# Side-chain substitutions in a minibinder against a DinB family protein

Target, a DinB family protein from Mucilaginibacter: MNLPRLRSHIKNRIAMKDLLKELQDTKSELTNLISSISEDDFNAIPFESCWTPSQVTEHIINAVGVDMLYGETKPTPRSPDDKIAETAKLFLNMEIKMESPGFIYPSGKQHSKAEMLDIVNNKFTGLINAVKTLDLSLTCTAFEIPGFGEFTRLEFIWFYIYHTQRHIFQLKNIAKALAG

Starting binder, 64 residues: SEEEIDRRIESIKKNAKDPIDLLIALAKFLQTIPPEEEEAIKRVLSKHFGNVDDSMLSLLFLFF

Structure prediction before any mutation:
């Protein structure tokens, strides 16, 4: 038995388990939150210049780019998780707030909760399947996050998780305002 | 114009102090672009960062 190879195998299994748990937990938190919002509130504007819960959900769904993970890749000459910590800092900094550009504004179309829940489930199932079937250590070459450079599949998946979690926080605040 | 958008993105890339500063500066610039220029923005962003579709655009503007 080669100790470095055994140690690497144990680390990869633990990292995979943590990632799958985080995906499942994030999916459940988002779907539970959406389910808890009344149909009337789901498309209601909580206050001036604020997105509706439906618009926040549409933004989350649009940002989860499962297809990016199946694009062109190359070997990674660094640790495949090097950029995750800085990504976390970016999304979990609640003091950074900016308005959406006009051309990426949600469609303005009202959506049913059932429709949105179905899409959320399909997107997160797609991420979970990618985790289980793809080599997450490979670098995706089709697109790079500005300033961060090229991400591995692993780094993109954490990017999607943190983005979703940031907007779950936003959605909780919106739901509280609508209830209150 | 597409040429002006390209020059501004090049300036942002050159002057940014770190990755987060670059993303913030880019997002602020793109907030100034009218909706009818969406296709021009997609073309210029694709030139700089790779194949940009609606999903990637949504990723870039995560602070909204």
């Amino acid at each position: 038995m080669n100790l470095p190879r055994l140690r690497s195998h144990i680390k990869n299994r633990i990292a995979m388990k943590d990632l799958l748990k985080e995906l499942q937990d994030t999916k459940s938190e988002l779907t539970n939150l959406i389910s808890s919002i009344s149909e009337d509130d789901f498309n209601a504007i909580p206050f001036e210049s604020c997105w509706t819960p439906s618009q926040v959900t549409e933004h989350i769904i649009n940002a989860v780019g499962v297809d990016m993970l199946y694009g062109e890749t190359k070997p990674t000459p660094r640790s495949p998780d090097d950029k995750i910590a800085e990504t976390a800092k970016l999304f979990l900094n609640m003091e950074i707030k900016m308005e959406s550009p006009g051309f990426i504004y949600p469609s303005g179309k009202q959506h049913s909760k059932a429709e949105m829940l179905d899409i959320v489930n399909n997107k997160f199932t797609g991420l979970i399947n990618a985790v289980k079937t793809l080599d997450l250590s490979l670098t995706c070459t089709a697109f790079e996050i500005p300033g961060f450079g090229e991400f591995t599949r692993l780094e993109f998946i954490w990017f999607y998780i943190y983005h979703t979690q940031r907007h779950i926080f936003q959605l909780k605040n919106i739901a509280k305002a609508l209830a209150g | 114009s597409e040429e002006e958008i390209d020059r501004r993105i090049e300036s942002i890339k050159k002057n940014a102090k770190d990755p987060i500063d670059l993303l913030i500066a880019l997002a602020k610039f793109l907030q100034t672009i009218p909706p009818e220029e969406e296709e021009a923005i997609k073309r210029v962003l694709s030139k700089h960062f790779g194949n940009v579709d609606d999903s990637m655009l949504s990723l870039l503007f995560l602070f909204f």

The site combines target helices, which carry H59, A63, L90, F159 and R166, with loops that include I96 to Y105 and A142 to F148. The binder meets it with helices 2, 3 and 4 and a short C-terminal tail. All structures and binding outcomes here are computed, and none has been checked by experiment. Each candidate is built on the template, the best design so far, and substitutions always refer to the binder.

## Helix 4 and the tail

The first candidate is L57M, at a helix 4 leucine that touches target F103 and I104. Next to the template, it is predicted to bind about equally well, and is not kept. The methionine finds no stable partner, suggesting that the leucine's contacts are dispensable.

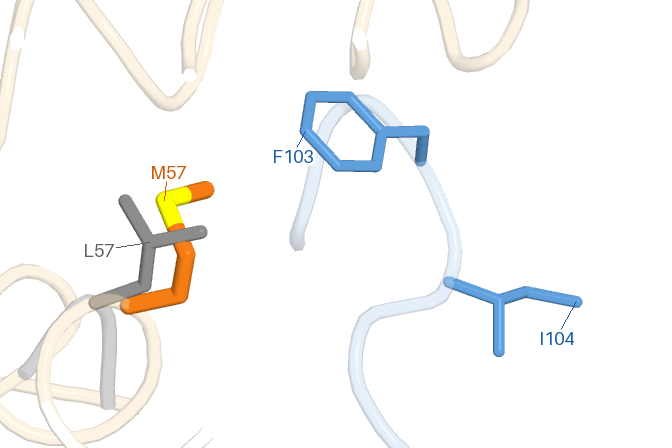
L57M near target F103 and I104, with the old side chain gray, the new one orange and target residues blue. Each close-up shows one of several predicted models, with close polar atoms joined by dashes; the discussion ignores those that don't recur across predictions.

L59I and F61I alter a leucine resting on target A63, F159 and Y160 and a ring against target P101 and I104. After both, predicted affinity is about the same, and the template stands. Binder I59 retains only target F159, while I61 keeps the ring's partners and adds target H59. Branched aliphatic side chains seem adequate here.

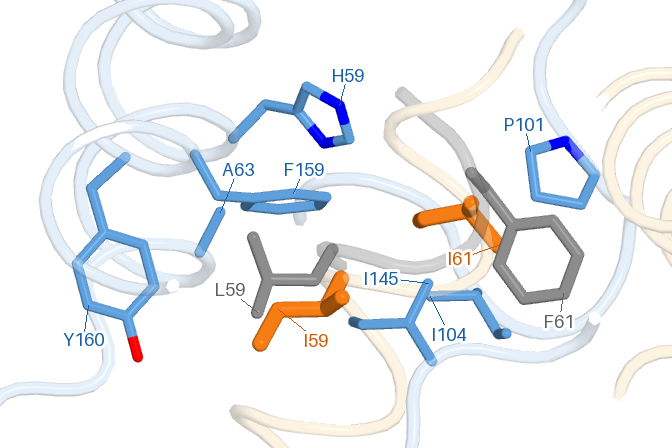
L59I and F61I among target H59, A63, P101, I104, F159 and Y160.

L26N changes a helix 2 leucine on target P146, and F64S the terminal ring, which touches target W51, E99 to P101 and I104. Compared with the template, the pair is predicted to roughly preserve affinity, and is not adopted. The asparagine only grazes target P146. The serine keeps target W51 and forms a backbone hydrogen bond with target M98, perhaps offsetting the lost packing.

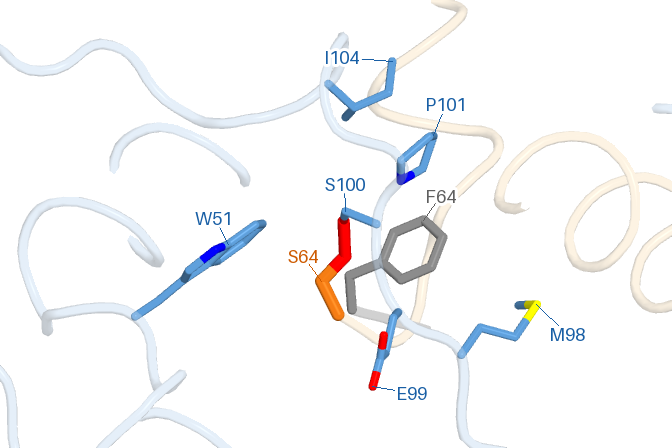
F64S with target W51, M98, E99, S100, P101 and I104.

N51R changes a loop residue whose backbone bonds to target A142. F63P replaces a tail ring lying against target L90, I96, M98 and R166. Predicted binding under the pair is improved, and this becomes the template. Binder R51 keeps the backbone bond, while P63 moves to target W51 and H167 and hydrogen-bonds through its backbone to target Q170. Proline's restricted backbone may favor this rearranged tail, but neither substitution is tested alone.

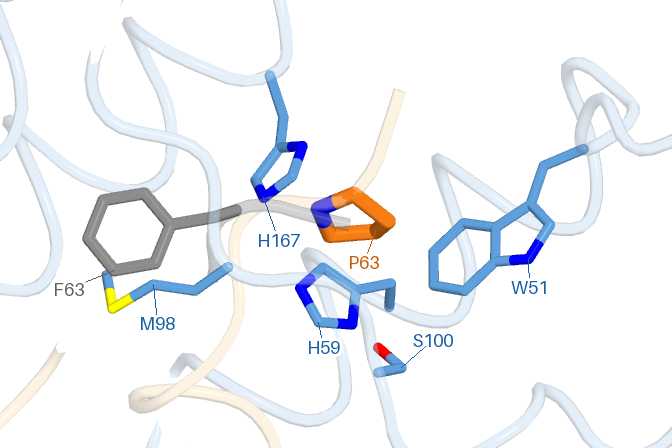
F63P with target W51, H59, M98, S100 and H167, the old binder laid onto the new pose.

F64L replaces the terminal ring, which now touches target Q170. Next to the template, the variant is expected to bind about as well, and is set aside. The leucine lies against target K97 instead, apparently trading one modest contact for another.

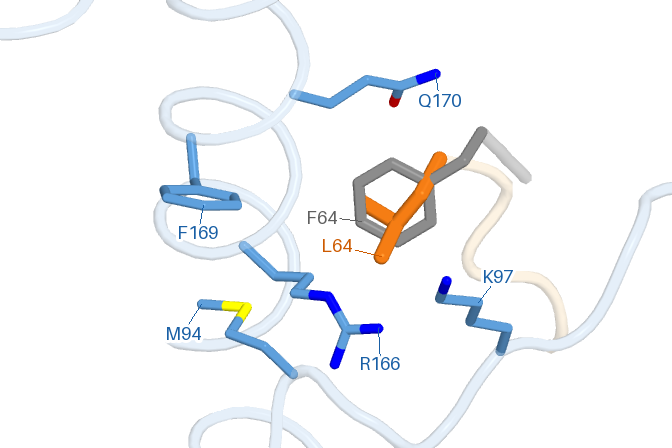
F64L near target K97, R166 and Q170.

## Helix 3, the tail and their neighbors

The next candidate combines F49L, L57S, L59Q and F64Y. Binder F49 covers target F143, E144 and P146, L57 touches target F103 and I104, L59 rests on target A63, F159 and Y160, and F64 meets target Q170. After these substitutions, predicted affinity is far lower, and they are discarded. The binder cannot be placed reliably. Losing a ring while making helix 4 more polar could weaken several hydrophobic contacts at once.

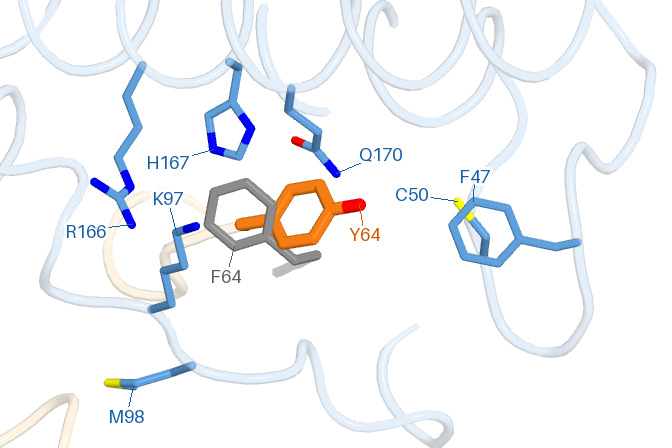
F64Y with target K97, M98, R166, H167 and Q170.

P19G, F49Y, L62N and F64L come together. Binder P19 touches target G147 and F148, F49 covers the target's F143 loop, L62 meets target F91, M98 and R166, and F64 touches target Q170. The set, compared with the template, is predicted to enhance affinity, and all four are carried forward. The glycine makes only faint contact, and the tyrosine keeps the ring's packing and backbone bond to target E144. Binder N62 hydrogen-bonds to target R166 beside F91, H163 and H167, and binder L64 reaches target R166 and Q170. An amide plausibly suits these polar neighbors, though the credit cannot be divided.

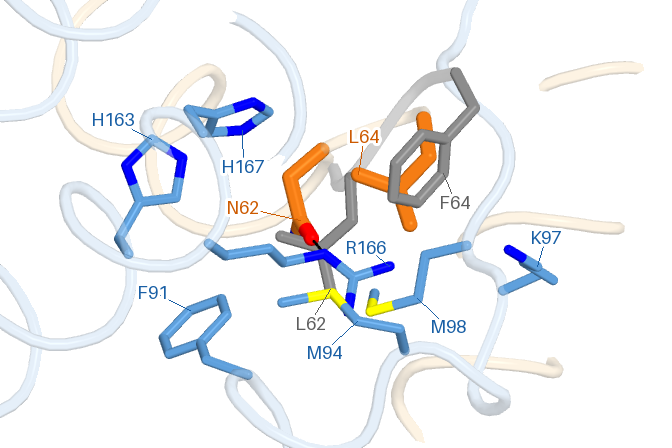
L62N and F64L among target F91, K97, M98, H163, R166 and H167.

K42F, L57I, S58L and P63H follow. Binder K42 has no lasting contact, L57 touches target F103 and I104, S58 sits by target N62 and A63 with backbone bonds to H59 and H163, and P63 meets target W51 and S100. Predicted binding under this set is impaired, so the template stays. Binder F42 gains target F103, I57 keeps only target I104, and H63 hydrogen-bonds to target W51. Binder L58 lacks the serine's backbone bonds, a loss that, with the missing proline, may outweigh the gains.

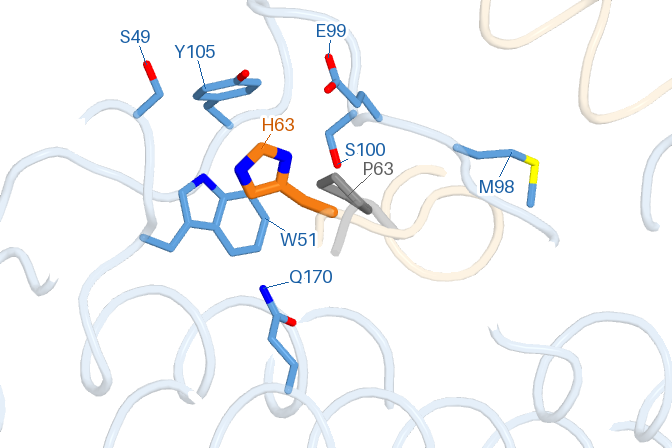
P63H with target W51, M98, S100 and Q170.

E38D shortens a helix 3 side chain that touches target F103. Next to the template, it is modelled to bind about equally well, and is not retained. Aspartate keeps both the charge and the contact, so length seems to matter little.

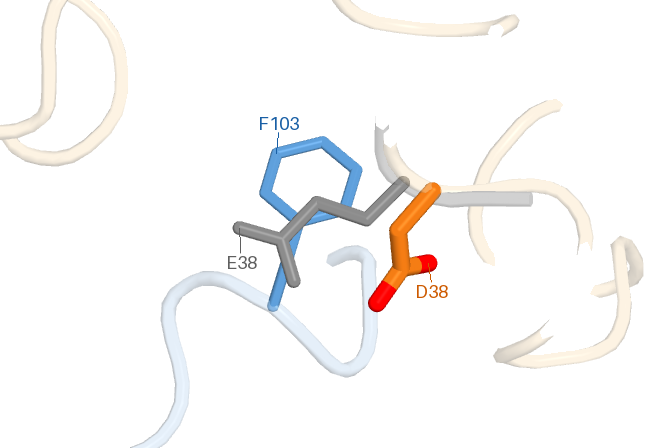
E38D beside target F103.

Another candidate carries L23S, G50I, N62D and P63H. Binder L23 lies on target L90, P146 and F148, G50 brushes target A142 and F143, N62 bonds to target R166, and P63 touches target W51 and S100. After these changes, computed affinity is much lower, and the candidate is dropped. Its pose is too uncertain to read contacts from. Removing the leucine from a hydrophobic patch is one possible cause among several.

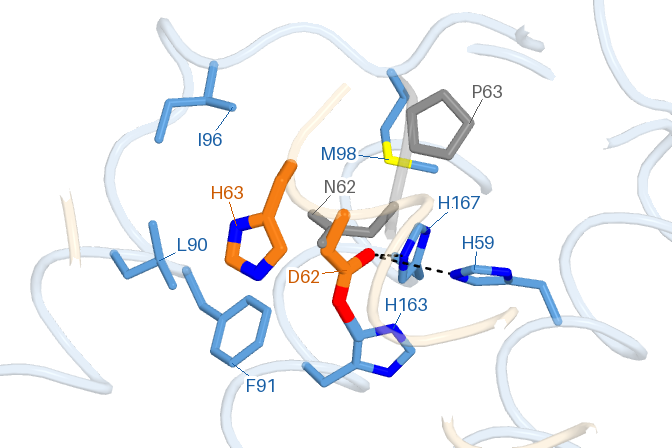
N62D and P63H near target H59, F91, M98, H163 and H167.

## Helices 2 and 4 against the hydrophobic surface

L22Y changes a leucine on target P146 and G147, and M56L a methionine on target M68 and F143. Compared with the template, the pair is predicted to reduce affinity, and is rejected. Both new residues keep the old partners. Elsewhere, binder R51 gains a salt bridge to target D67, while binder V52 and L60 lose target F143 and I145, respectively. These shifts do not clearly explain the decline.

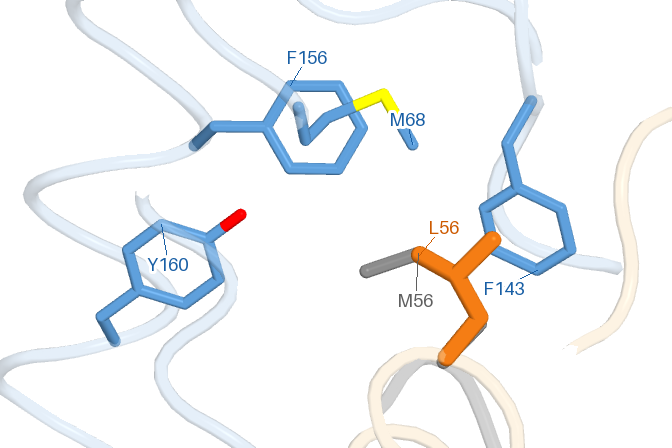
M56L with target M68, F143, F156 and Y160.

L59I now comes alone, at a leucine touching target A63, F159, Y160 and H163. Predicted binding under L59I is improved, and it joins the template. The isoleucine keeps only target A63 and F159, while binder L23, A27 and L57 gain target I145, M98 and Y105, respectively. Its branching near the backbone may seat the binder differently. The earlier pairing with F61I was neutral, so the benefit appears to depend on context.

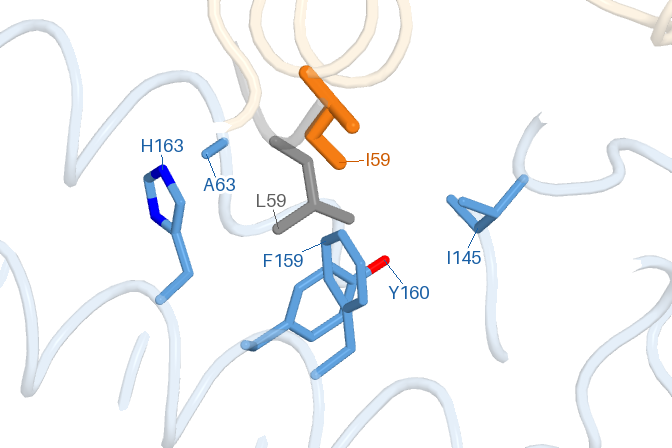
L59I among target A63, I145, F159, Y160 and H163.

S58H replaces a serine that hydrogen-bonds to target H59 and touches target N62. Next to the template, it is predicted to bind about as well, and is left out. The histidine bonds to target N62 instead and reaches target I104, so one polar partner seems able to replace another.

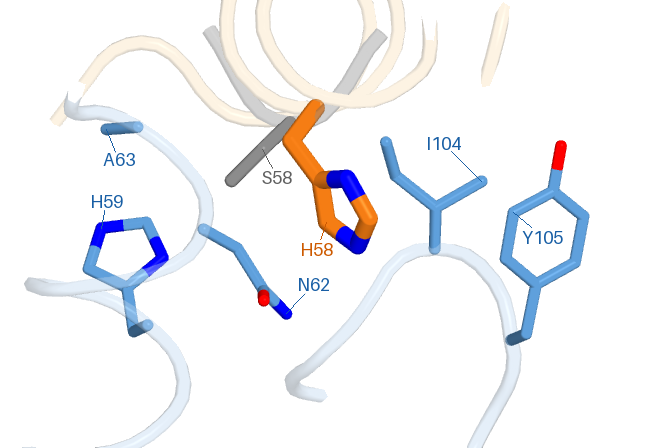
S58H with target H59, N62, A63, I104 and Y105.

L23S, by itself, replaces the leucine on target I145 and P146. After L23S, predicted affinity is far lower, and the leucine stays. The serine scarcely reaches target P146, and is probably too small and polar to cover this nonpolar loop. This substitution could also account for the earlier large loss in which it took part.

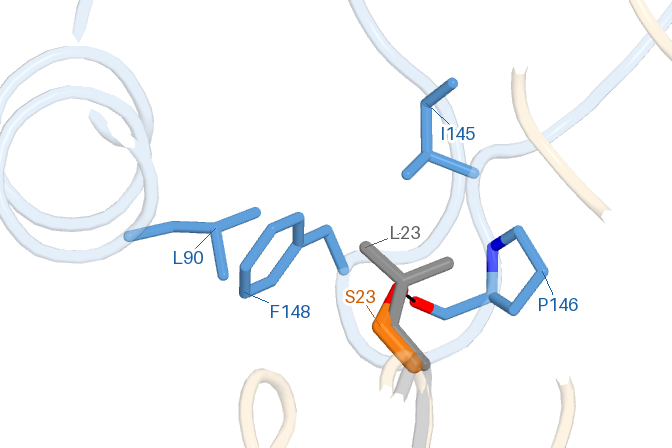
L23S with target L90, I145, P146 and F148.

## The binder's loops and adjoining helices

P34A changes a loop proline with no persistent target contact, and Y49R the ring over target F143, E144 and P146. The pair, compared with the template, is predicted to reduce affinity sharply, and is discarded. No dependable pose emerges. Arginine may be a poor replacement for a ring on this surface, though losing the proline could also disturb the binder's fold.

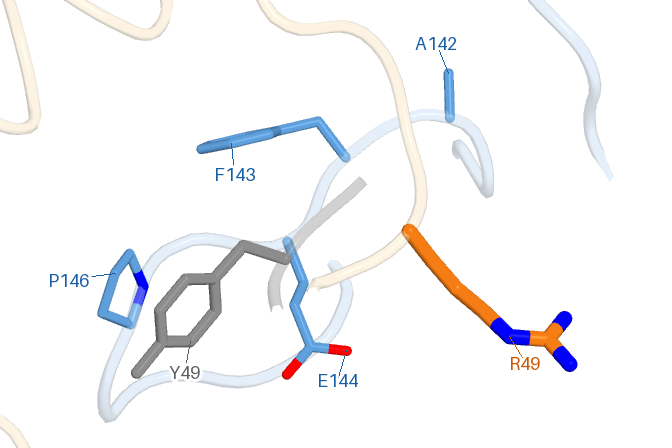
Y49R with target A142, F143, E144 and P146, the variant laid onto the earlier design's pose.

I20V, I33L, S58H and L64F come as a group. Binder I20 spans target E86, K89, L90, I96 and F148, I33 has no regular partner, and S58 bonds to target H59. Binder L64 now nestles among target L90, F91, I96 to M98 and R166, with a backbone bond to target H167. Predicted binding under the group is severely impaired, and the template is unchanged. Binder V20 keeps only target L90, L33 stays out of contact, H58 bonds to target N62, and F64 loses target K97 and the H167 bond. Since S58H alone was neutral, the shorter residue at 20 and the poorer fit at 64 are likelier causes.

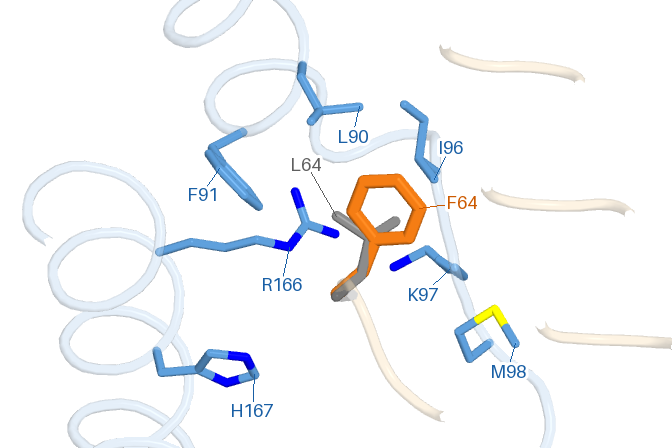
L64F among target L90, F91, I96, K97, M98, R166 and H167.

G50Y replaces the glycine that skims target A142 and F143, and S55N a serine against target A63. Next to the template, this variant is predicted to bind far worse, and is not kept. The tyrosine touches target T141 and A142, and the asparagine bonds to the backbone of target N62 and A63. However, binder Y49 loses its backbone bond to target E144, and binder V52 leaves target F143. The turn may need glycine's flexibility, although its role is not isolated.

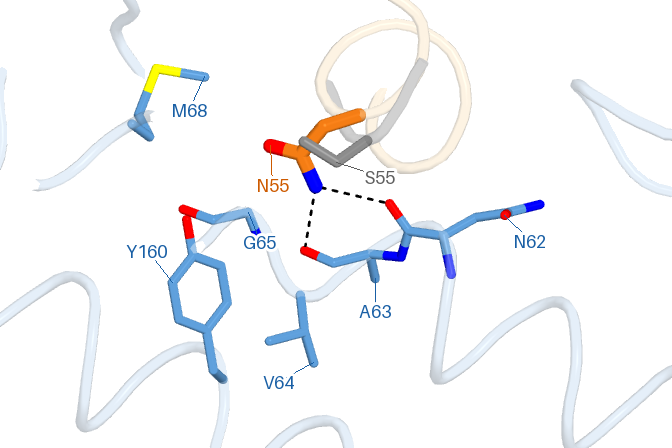
S55N with target N62, A63, V64, G65 and M68.

## What the target wants from a binder

The best design carries P19G, F49Y, N51R, L59I, L62N, F63P and F64L. It has a confidently modelled interface and is predicted to bind far better than the starting binder.

Final binder: SEEEIDRRIESIKKNAKDGIDLLIALAKFLQTIPPEEEEAIKRVLSKHYGRVDDSMLSILFNPL

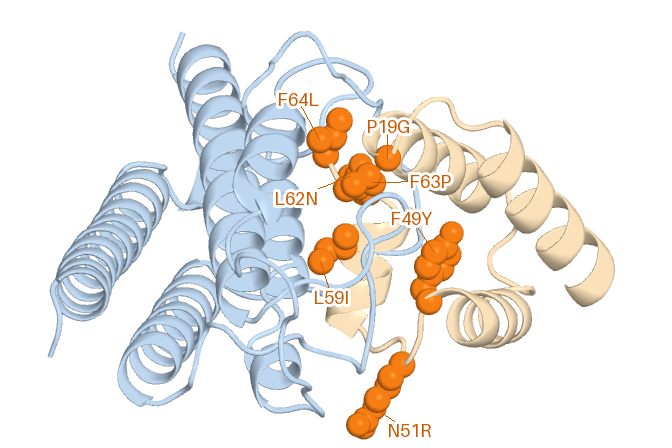
The final complex, target pale blue and binder pale orange, with side chains that differ from the start as orange spheres.

The predictions favor hydrophobic cover for the target's F143 to F148 loop. The clearest requirement is binder L23, supported by I20, M56, L60 and an aromatic residue at 49. Backbone bonds from binder 49 and 51 to target E144 and A142 hold the loop's edge. Isoleucine is preferred at binder 59, against target A63 and F159. The favored tail has asparagine at 62, ending up by target W51 and H59, proline at 63 on target M98, and leucine at 64 near target L90, F91 and I96, although these choices gain only in combinations.

Binder positions 38, 57 and 58 each tolerate a suitable replacement, with small or polar residues acceptable at 58. Above all, the predictions argue against serine at 23. With less certainty, because the substitutions come in groups, they also disfavor shortening I20, removing the ring at 49, enlarging G50, putting glutamine at 59 or histidine at 63, and returning a ring to position 64 in the final tail.